Editing a minibinder against an Imm51 family immunity protein

The starting design was a 76-residue helical minibinder that lay with its first helix across the target, a bacterial Imm51 family immunity protein (possibly just one domain of it). All structures and changes in binding described here were computed, not measured.

Target sequence: MTKEEMNFEESIKPFELRDGSVCLDLVCSDYLHDVFNTRADEYFQGSGYDWNSLAKVFLKEKRPELSEKMTFDSEGDLFCVRSDDENALKAFIIDFKKACDNRTLILDLFSRAVDEFEI

Starting binder sequence: SYREYKQLVFYKMRQYKRMKKLMMGMFEEELEEIKELLDELIERLFNGEIDEEFIELLEELIEKMKELKEKYEAAQ

Along that helix, binder R3 and Q7 met target D77, L8 and Y11 rested on target Y49, and F10, M13 and K17 lay against target Y43. Binder R14 formed salt bridges with target D50 and D115. Binder M19 and L22, with K69 and Y72 from the third helix, gathered around F117 in the target's tail. Each step edited the best design so far and was compared with it.

The first step changed R to L at position 18, where the arginine only grazed target V114, D115 and F117. The predicted effect on affinity was beneficial, and the edit was kept. The leucine packed against target D115, E116 and F117, and binder Q15 settled against target E118. A compact hydrophobic side chain probably fitted along the tail better than a long, flexible, charged one.

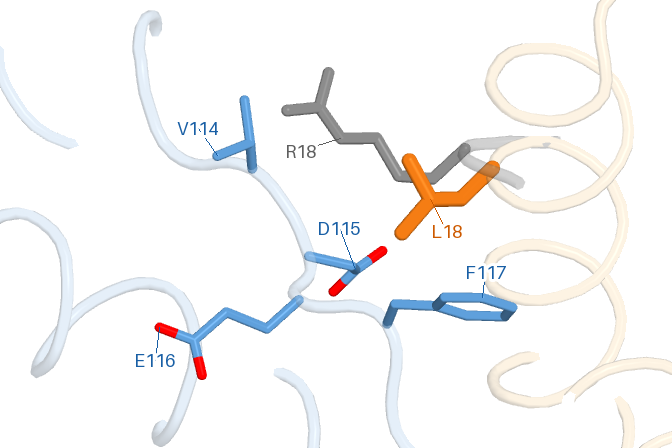
R to L at position 18 beside target V114 to F117, with the old side chain gray, the new one orange and target residues blue. These views use one predicted model apiece and draw its polar contacts as dashes; some don't hold up in repeat predictions, and the text doesn't count them.

Next came F to Y at position 10, whose ring lay on target Y43 and Q45. The variant was predicted to be indistinguishable from the best design so far and was set aside. Tyrosine kept the same partners, and binder K6 gained contact with target Q45. The added hydroxyl apparently mattered little.

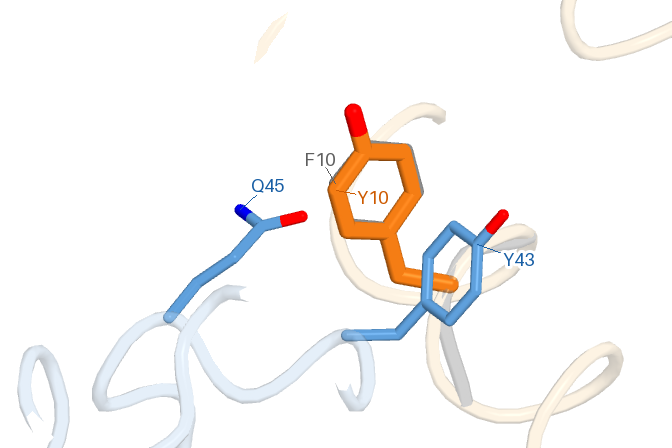
F to Y at position 10, with target Y43 and Q45.

The following step changed D to E at position 39, in the second helix, which had no lasting contact with the target. All told, the variant was expected to bind no differently, and it was not kept. Glutamate preserved the charge and likewise stayed clear of the target. Binder Y11 and Q15 lost contacts with target E118, at no evident cost.

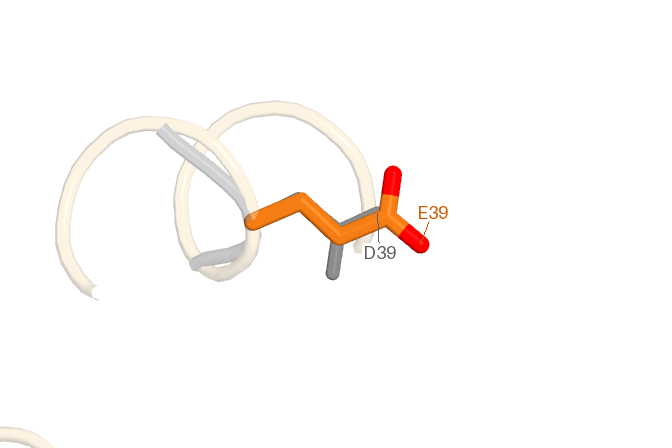
D to E at position 39, with no target residue near enough to draw.

Q to N at position 7 was then paired with K to E at position 66. The glutamine touched target S47 and hydrogen-bonded to D77 and the G76 backbone, while the lysine brushed target I119. Modelled binding was far weaker, and both edits were dropped. No reliable binding arrangement emerged. Asparagine may have been too short to reach its partners, or the new negative charge may have been repelled by this acidic target.

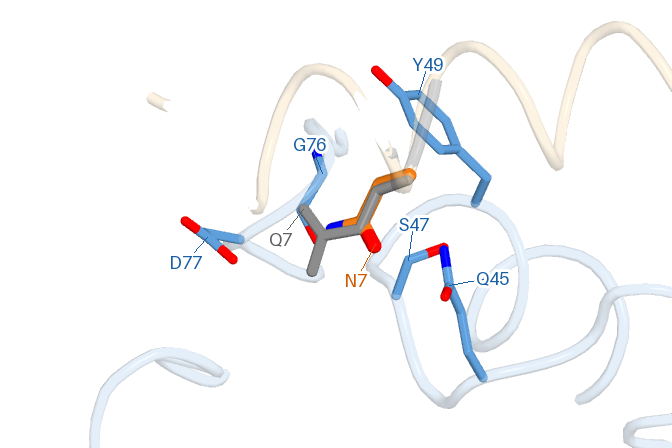
Q to N at position 7, laid onto the earlier design's pose, with target Q45, S47, Y49, G76 and D77.

F to Y at position 10 returned, now with E to I at position 73. The phenylalanine lay on target Y43 and Q45, and the glutamate, in the third helix, had no steady partner. The pair was predicted to improve affinity, and both edits were carried forward. Y10 kept the ring's contacts and I73 packed on target F117, although binder K69 lost a hydrogen bond to that residue's backbone. Since the tyrosine alone had been neutral, the gain probably came from giving F117 a hydrophobic neighbor in place of an acid.

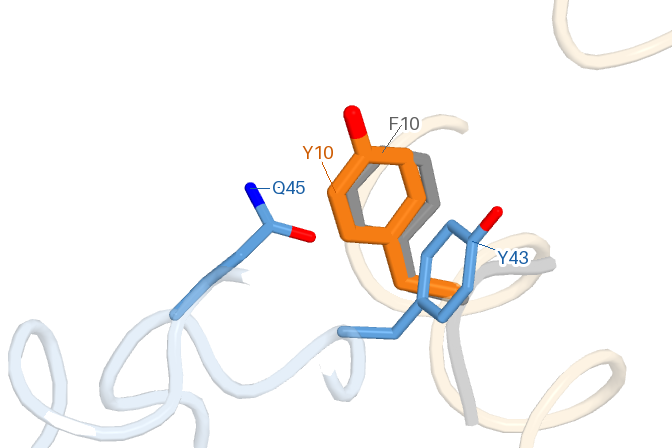
F to Y at position 10, with target Y43 and Q45.

The next edit was Y to L at position 10, replacing the ring on target Y43 and Q45. The variant came out as probably a looser binder, so tyrosine stayed. Leucine touched the same residues, but binder K6 lost its packing on target Q45. A flat ring likely covered this surface better than a branched chain.

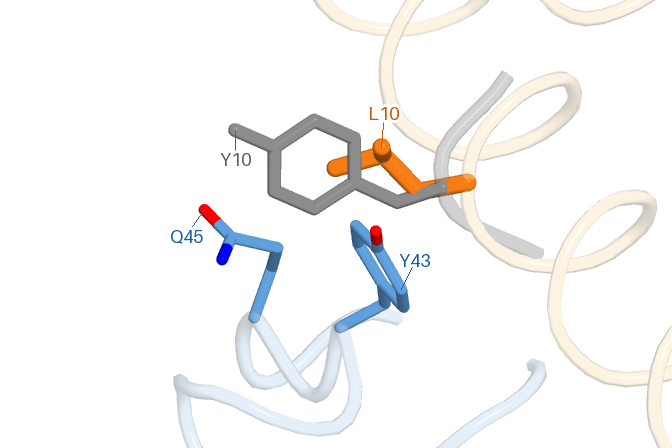
Y to L at position 10, with target Y43 and Q45.

Then came K to Q at position 6 and M to F at position 19, which packed on target Q45 and F117, respectively. This variant was predicted to bind more weakly and was discarded. Q6 scarcely reached Q45, F19 stayed on F117, and binder Q15 lost a hydrogen bond to the backbone of target E116. Either the lost positive charge or a rigid ring crowding the tail could have been responsible.

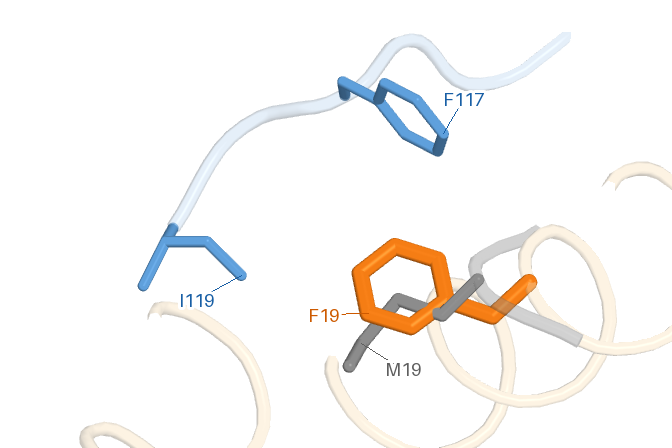
M to F at position 19, with target F117 and I119.

Another step changed Y to R at position 10, again removing the ring from target Y43 and Q45. Computed binding was far weaker than in the best design so far, and the edit was rejected. The binder had no dependable placement. Positive charge, however suited to an acidic target in general, seemed no substitute for an aromatic face here.

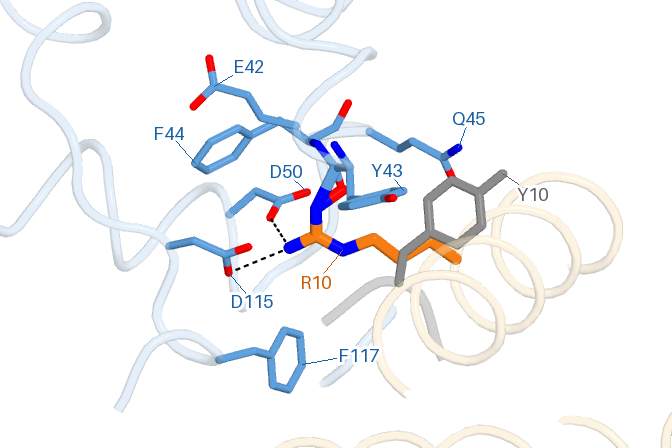
Y to R at position 10, with target residues including Y43, Q45, D50 and D115.

R to L at position 14 came with K to Q at position 17. Besides its salt bridges to target D50 and D115, the arginine packed on target E42, Y43 and F44 and hydrogen-bonded to the Y43 backbone. The lysine by now only skimmed Y43. The predicted effect was severely detrimental, and neither edit was kept. The complex could not be modelled with confidence. Leucine can form neither salt bridges nor side-chain hydrogen bonds, making it the likelier cause, though the edits were not separated.

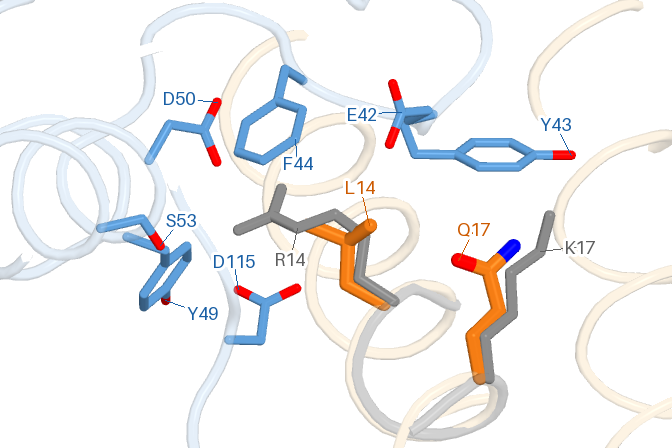
R to L at position 14 and K to Q at position 17, laid onto the earlier design's pose, with target residues including Y43, D50 and D115.

The next pair was Q to Y at position 7 and K to M at position 17. The glutamine contacted target S47, G76 and D77, and the lysine lightly touched target Y43. Predicted binding was about level with the best design so far, which stood. Y7 packed on target Q45, S47 and G76 without glutamine's hydrogen bonds, M17 packed on Y43, and binder R14 lost its hydrogen bond to the Y43 backbone. New packing may have roughly offset the lost polar contacts.

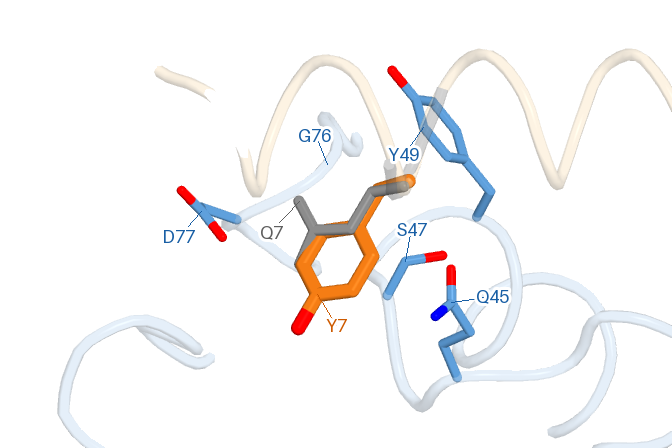
Q to Y at position 7, with target Q45, S47, Y49, G76 and D77.

Q to Y at position 7 was then combined with E to H at position 70. The glutamine still sat by target S47, G76 and D77, while the glutamate made no regular contact. All told, the variant was expected to bind more strongly, and it became the best design so far. Y7 again spread over target Q45, S47 and G76, and H70 packed on target I119, while binder Q15 lost a hydrogen bond to the target E118 backbone. Replacing an acid near the acidic tail with a ring plausibly helped, but neither edit was tested alone.

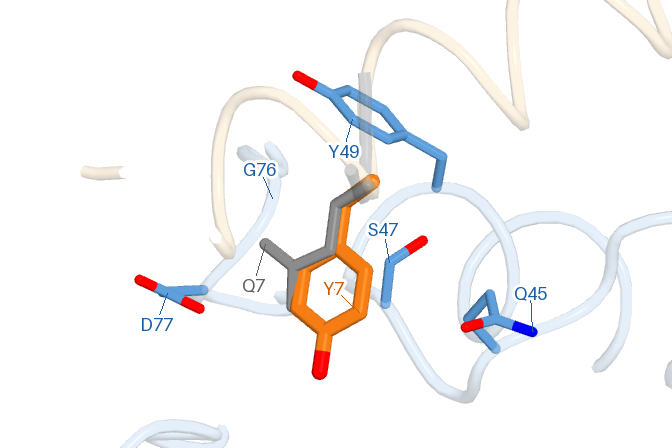
Q to Y at position 7, with target Q45, S47, Y49, G76 and D77.

L to F at position 18 followed, with K to Q at position 69. The leucine lay along target D115 to F117. The lysine packed on target F117 to I119 and hydrogen-bonded to the E118 backbone. The modelled association was weaker, and the pair was left behind. F18 kept leucine's partners, but Q69 no longer touched E118, and binder Q15 lost its hydrogen bond to target E116. A new hydrogen bond from binder R14 to target S53 apparently did not make up for a looser hold on the tail.

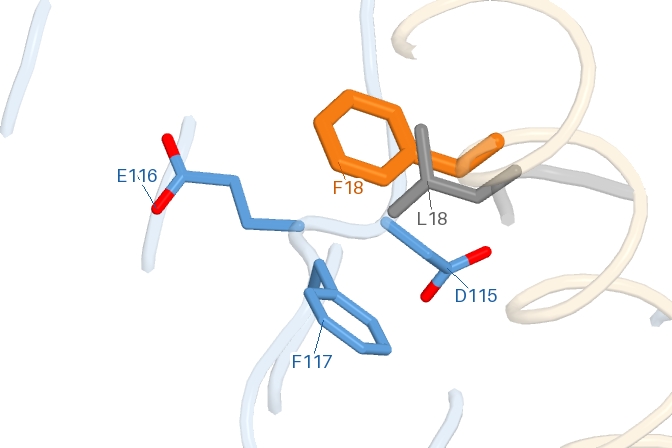
L to F at position 18, with target D115, E116 and F117.

The next step changed Y to I at position 10 and Y to H at position 72. The former tyrosine covered target Y43 and Q45, and the latter packed on target F117. Predicted affinity fell sharply, so both tyrosines remained. I10 kept the same neighbors, but H72 had no stable contact, and binder R14, L18 and K69 each lost an interaction with the tail. The ring lost at 10 and the smaller, more polar ring at 72 may both have contributed.

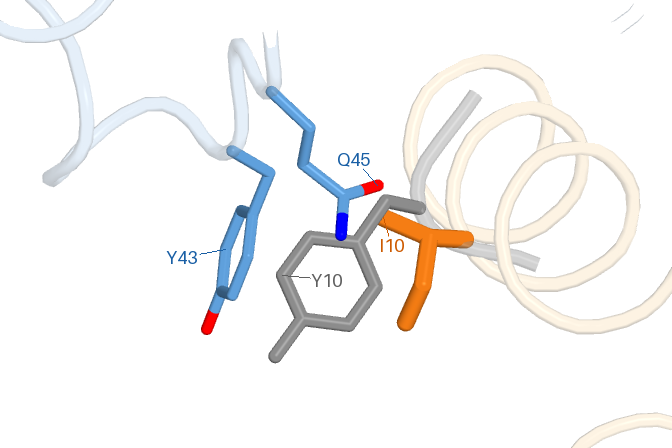
Y to I at position 10, with target Y43 and Q45.

R to E at position 14 was tried alone, replacing the salt-bridge partner of target D50 and D115. The variant was predicted to be far looser and was rejected. No credible docked position was found. The edit put a negative charge beside those aspartates, so attraction presumably became repulsion.

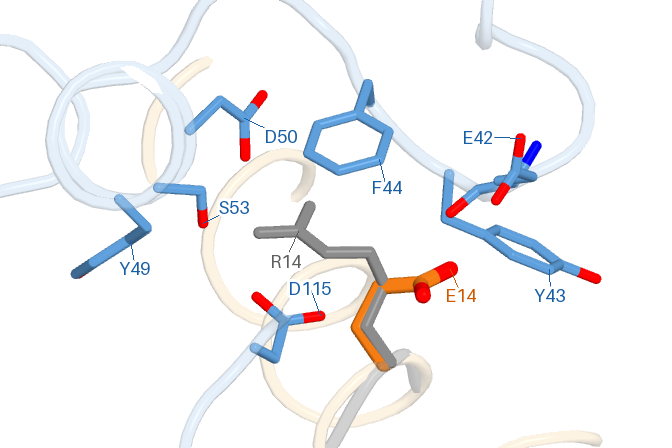
R to E at position 14, laid onto the earlier design's pose, with target residues including Y43, D50 and D115.

Y to F at position 11 was paired with M to R at position 13. The tyrosine rested on target Y49 and the methionine on target Y43. The variant was expected to bind far more weakly and was not kept. Its placement was too uncertain for contacts to explain the loss. Putting a charge against Y43 was the more drastic chemical change, but the missing hydroxyl could also have mattered.

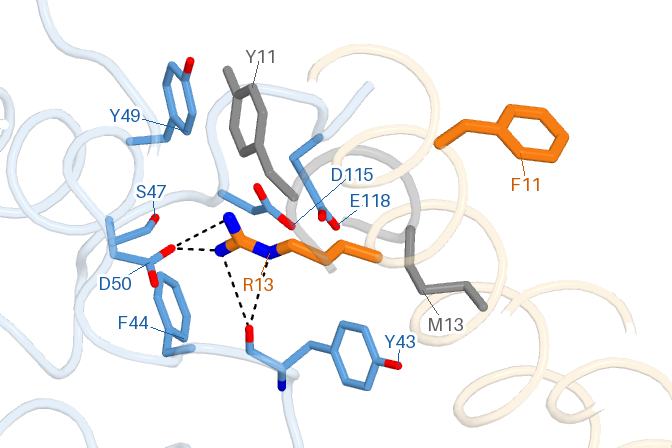
M to R at position 13 and Y to F at position 11, with target residues including Y43, Y49 and E118.

Then came R to H at position 14 and K to Y at position 69. The arginine bridged target D50 and D115, and the lysine lay along target F117 to I119. Computed binding was much weaker, and both edits were discarded. Again there was no trustworthy arrangement. Histidine is shorter than arginine and mostly uncharged, so it probably could not replace the salt bridges, though the tyrosine may have added to the damage.

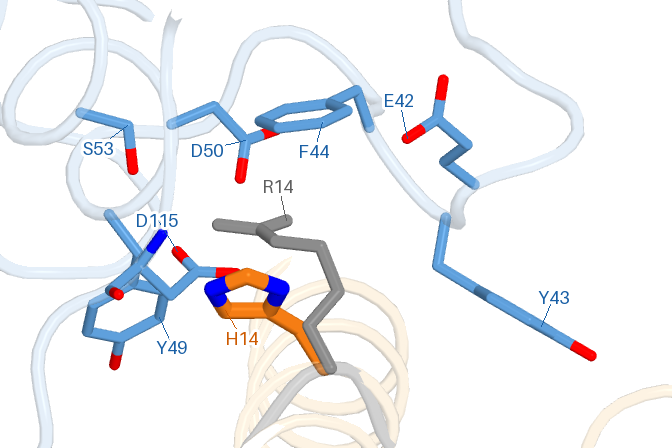
R to H at position 14, laid onto the earlier design's pose, with target residues including Y43, D50 and D115.

Y to H at position 11 and L to V at position 22 altered residues that packed on target Y49 and F117, respectively. The predicted effect was detrimental, and the best design so far was unchanged. H11 stayed on Y49, but V22 hardly reached F117. Binder M23 gained contact with F117 while I73 lost it. The shorter valine may have loosened this hydrophobic cluster, and histidine may have covered Y49 less well.

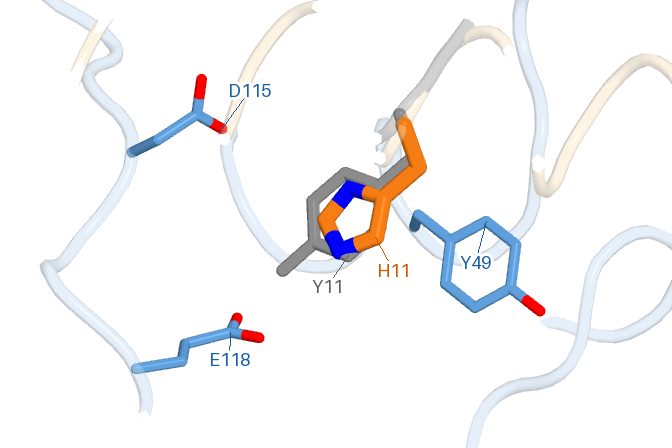
Y to H at position 11, with target Y49, D115 and E118.

The next edits were S to N at position 1 and M to Y at position 23, whose residues only brushed target D77 and F117, respectively. The variant came out as probably much looser and was dropped. N1 remained marginal. Y23 packed on F117, but binder I73 lost its contact there and Q15 lost its hydrogen bond to target E116. The bulky ring may have disrupted better packing than it supplied.

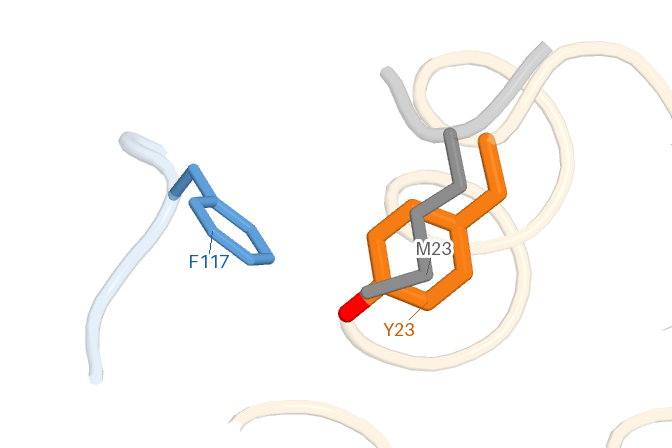
M to Y at position 23, with target F117.

K to R at position 6 came with Y to F at position 72. The lysine hydrogen-bonded to target Q45, and the tyrosine packed on target F117. All told, the variant was predicted to bind no differently, and it was not adopted. R6 kept the hydrogen bond and also packed on Q45, while F72 stayed on F117. Preserving the charge at one site and the ring at the other seemed sufficient.

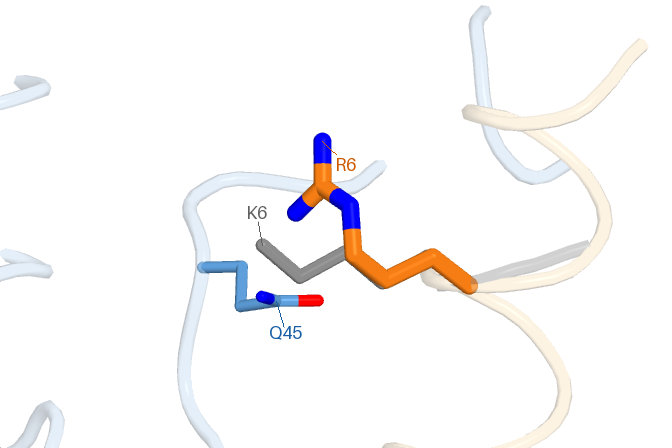
K to R at position 6, with target Q45.

The best design overall carried Y7, Y10, L18, H70 and I73. It had a confidently modelled interface and was predicted to bind far better than the start.

Final binder sequence: SYREYKYLVYYKMRQYKLMKKLMMGMFEEELEEIKELLDELIERLFNGEIDEEFIELLEELIEKMKELKHKYIAAQ

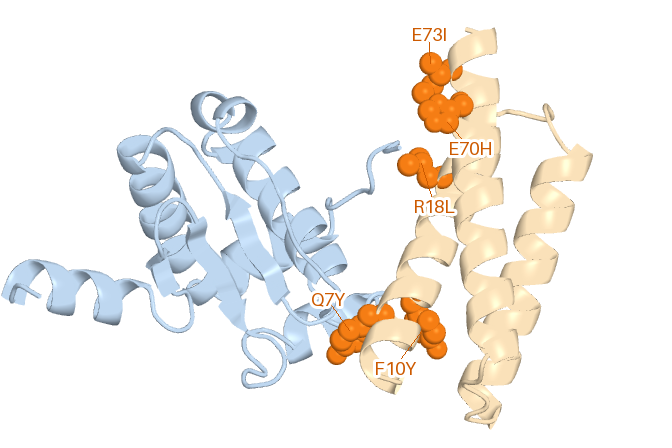
The whole final complex, with the target pale blue, the binder pale orange and the side chains that differ from the start as orange spheres.

For this target, the predictions favor arginine at binder position 14, reaching target D50 and D115. Every variant that replaced it lost a reliable pose. They also favor an aromatic ring at position 10 over target Y43 and Q45, where leucine and especially arginine fared worse. Nearby, they support tyrosine or glutamine at 7, lysine or arginine at 6, and keeping Y11 on target Y49 and M13 on target Y43, though that evidence came from paired edits.

Along the target's tail, the predictions favor well-fitted hydrophobic side chains around F117: leucine at binder positions 18 and 22, methionine at 19, tyrosine or phenylalanine at 72 and isoleucine at 73. Lysine at 69 and histidine at 70 extended the contact to target I119. The changes they discourage are acids facing the target's acidic patches and, more tentatively, larger rings at 18, 19 or 23 and smaller side chains at 22 or 72.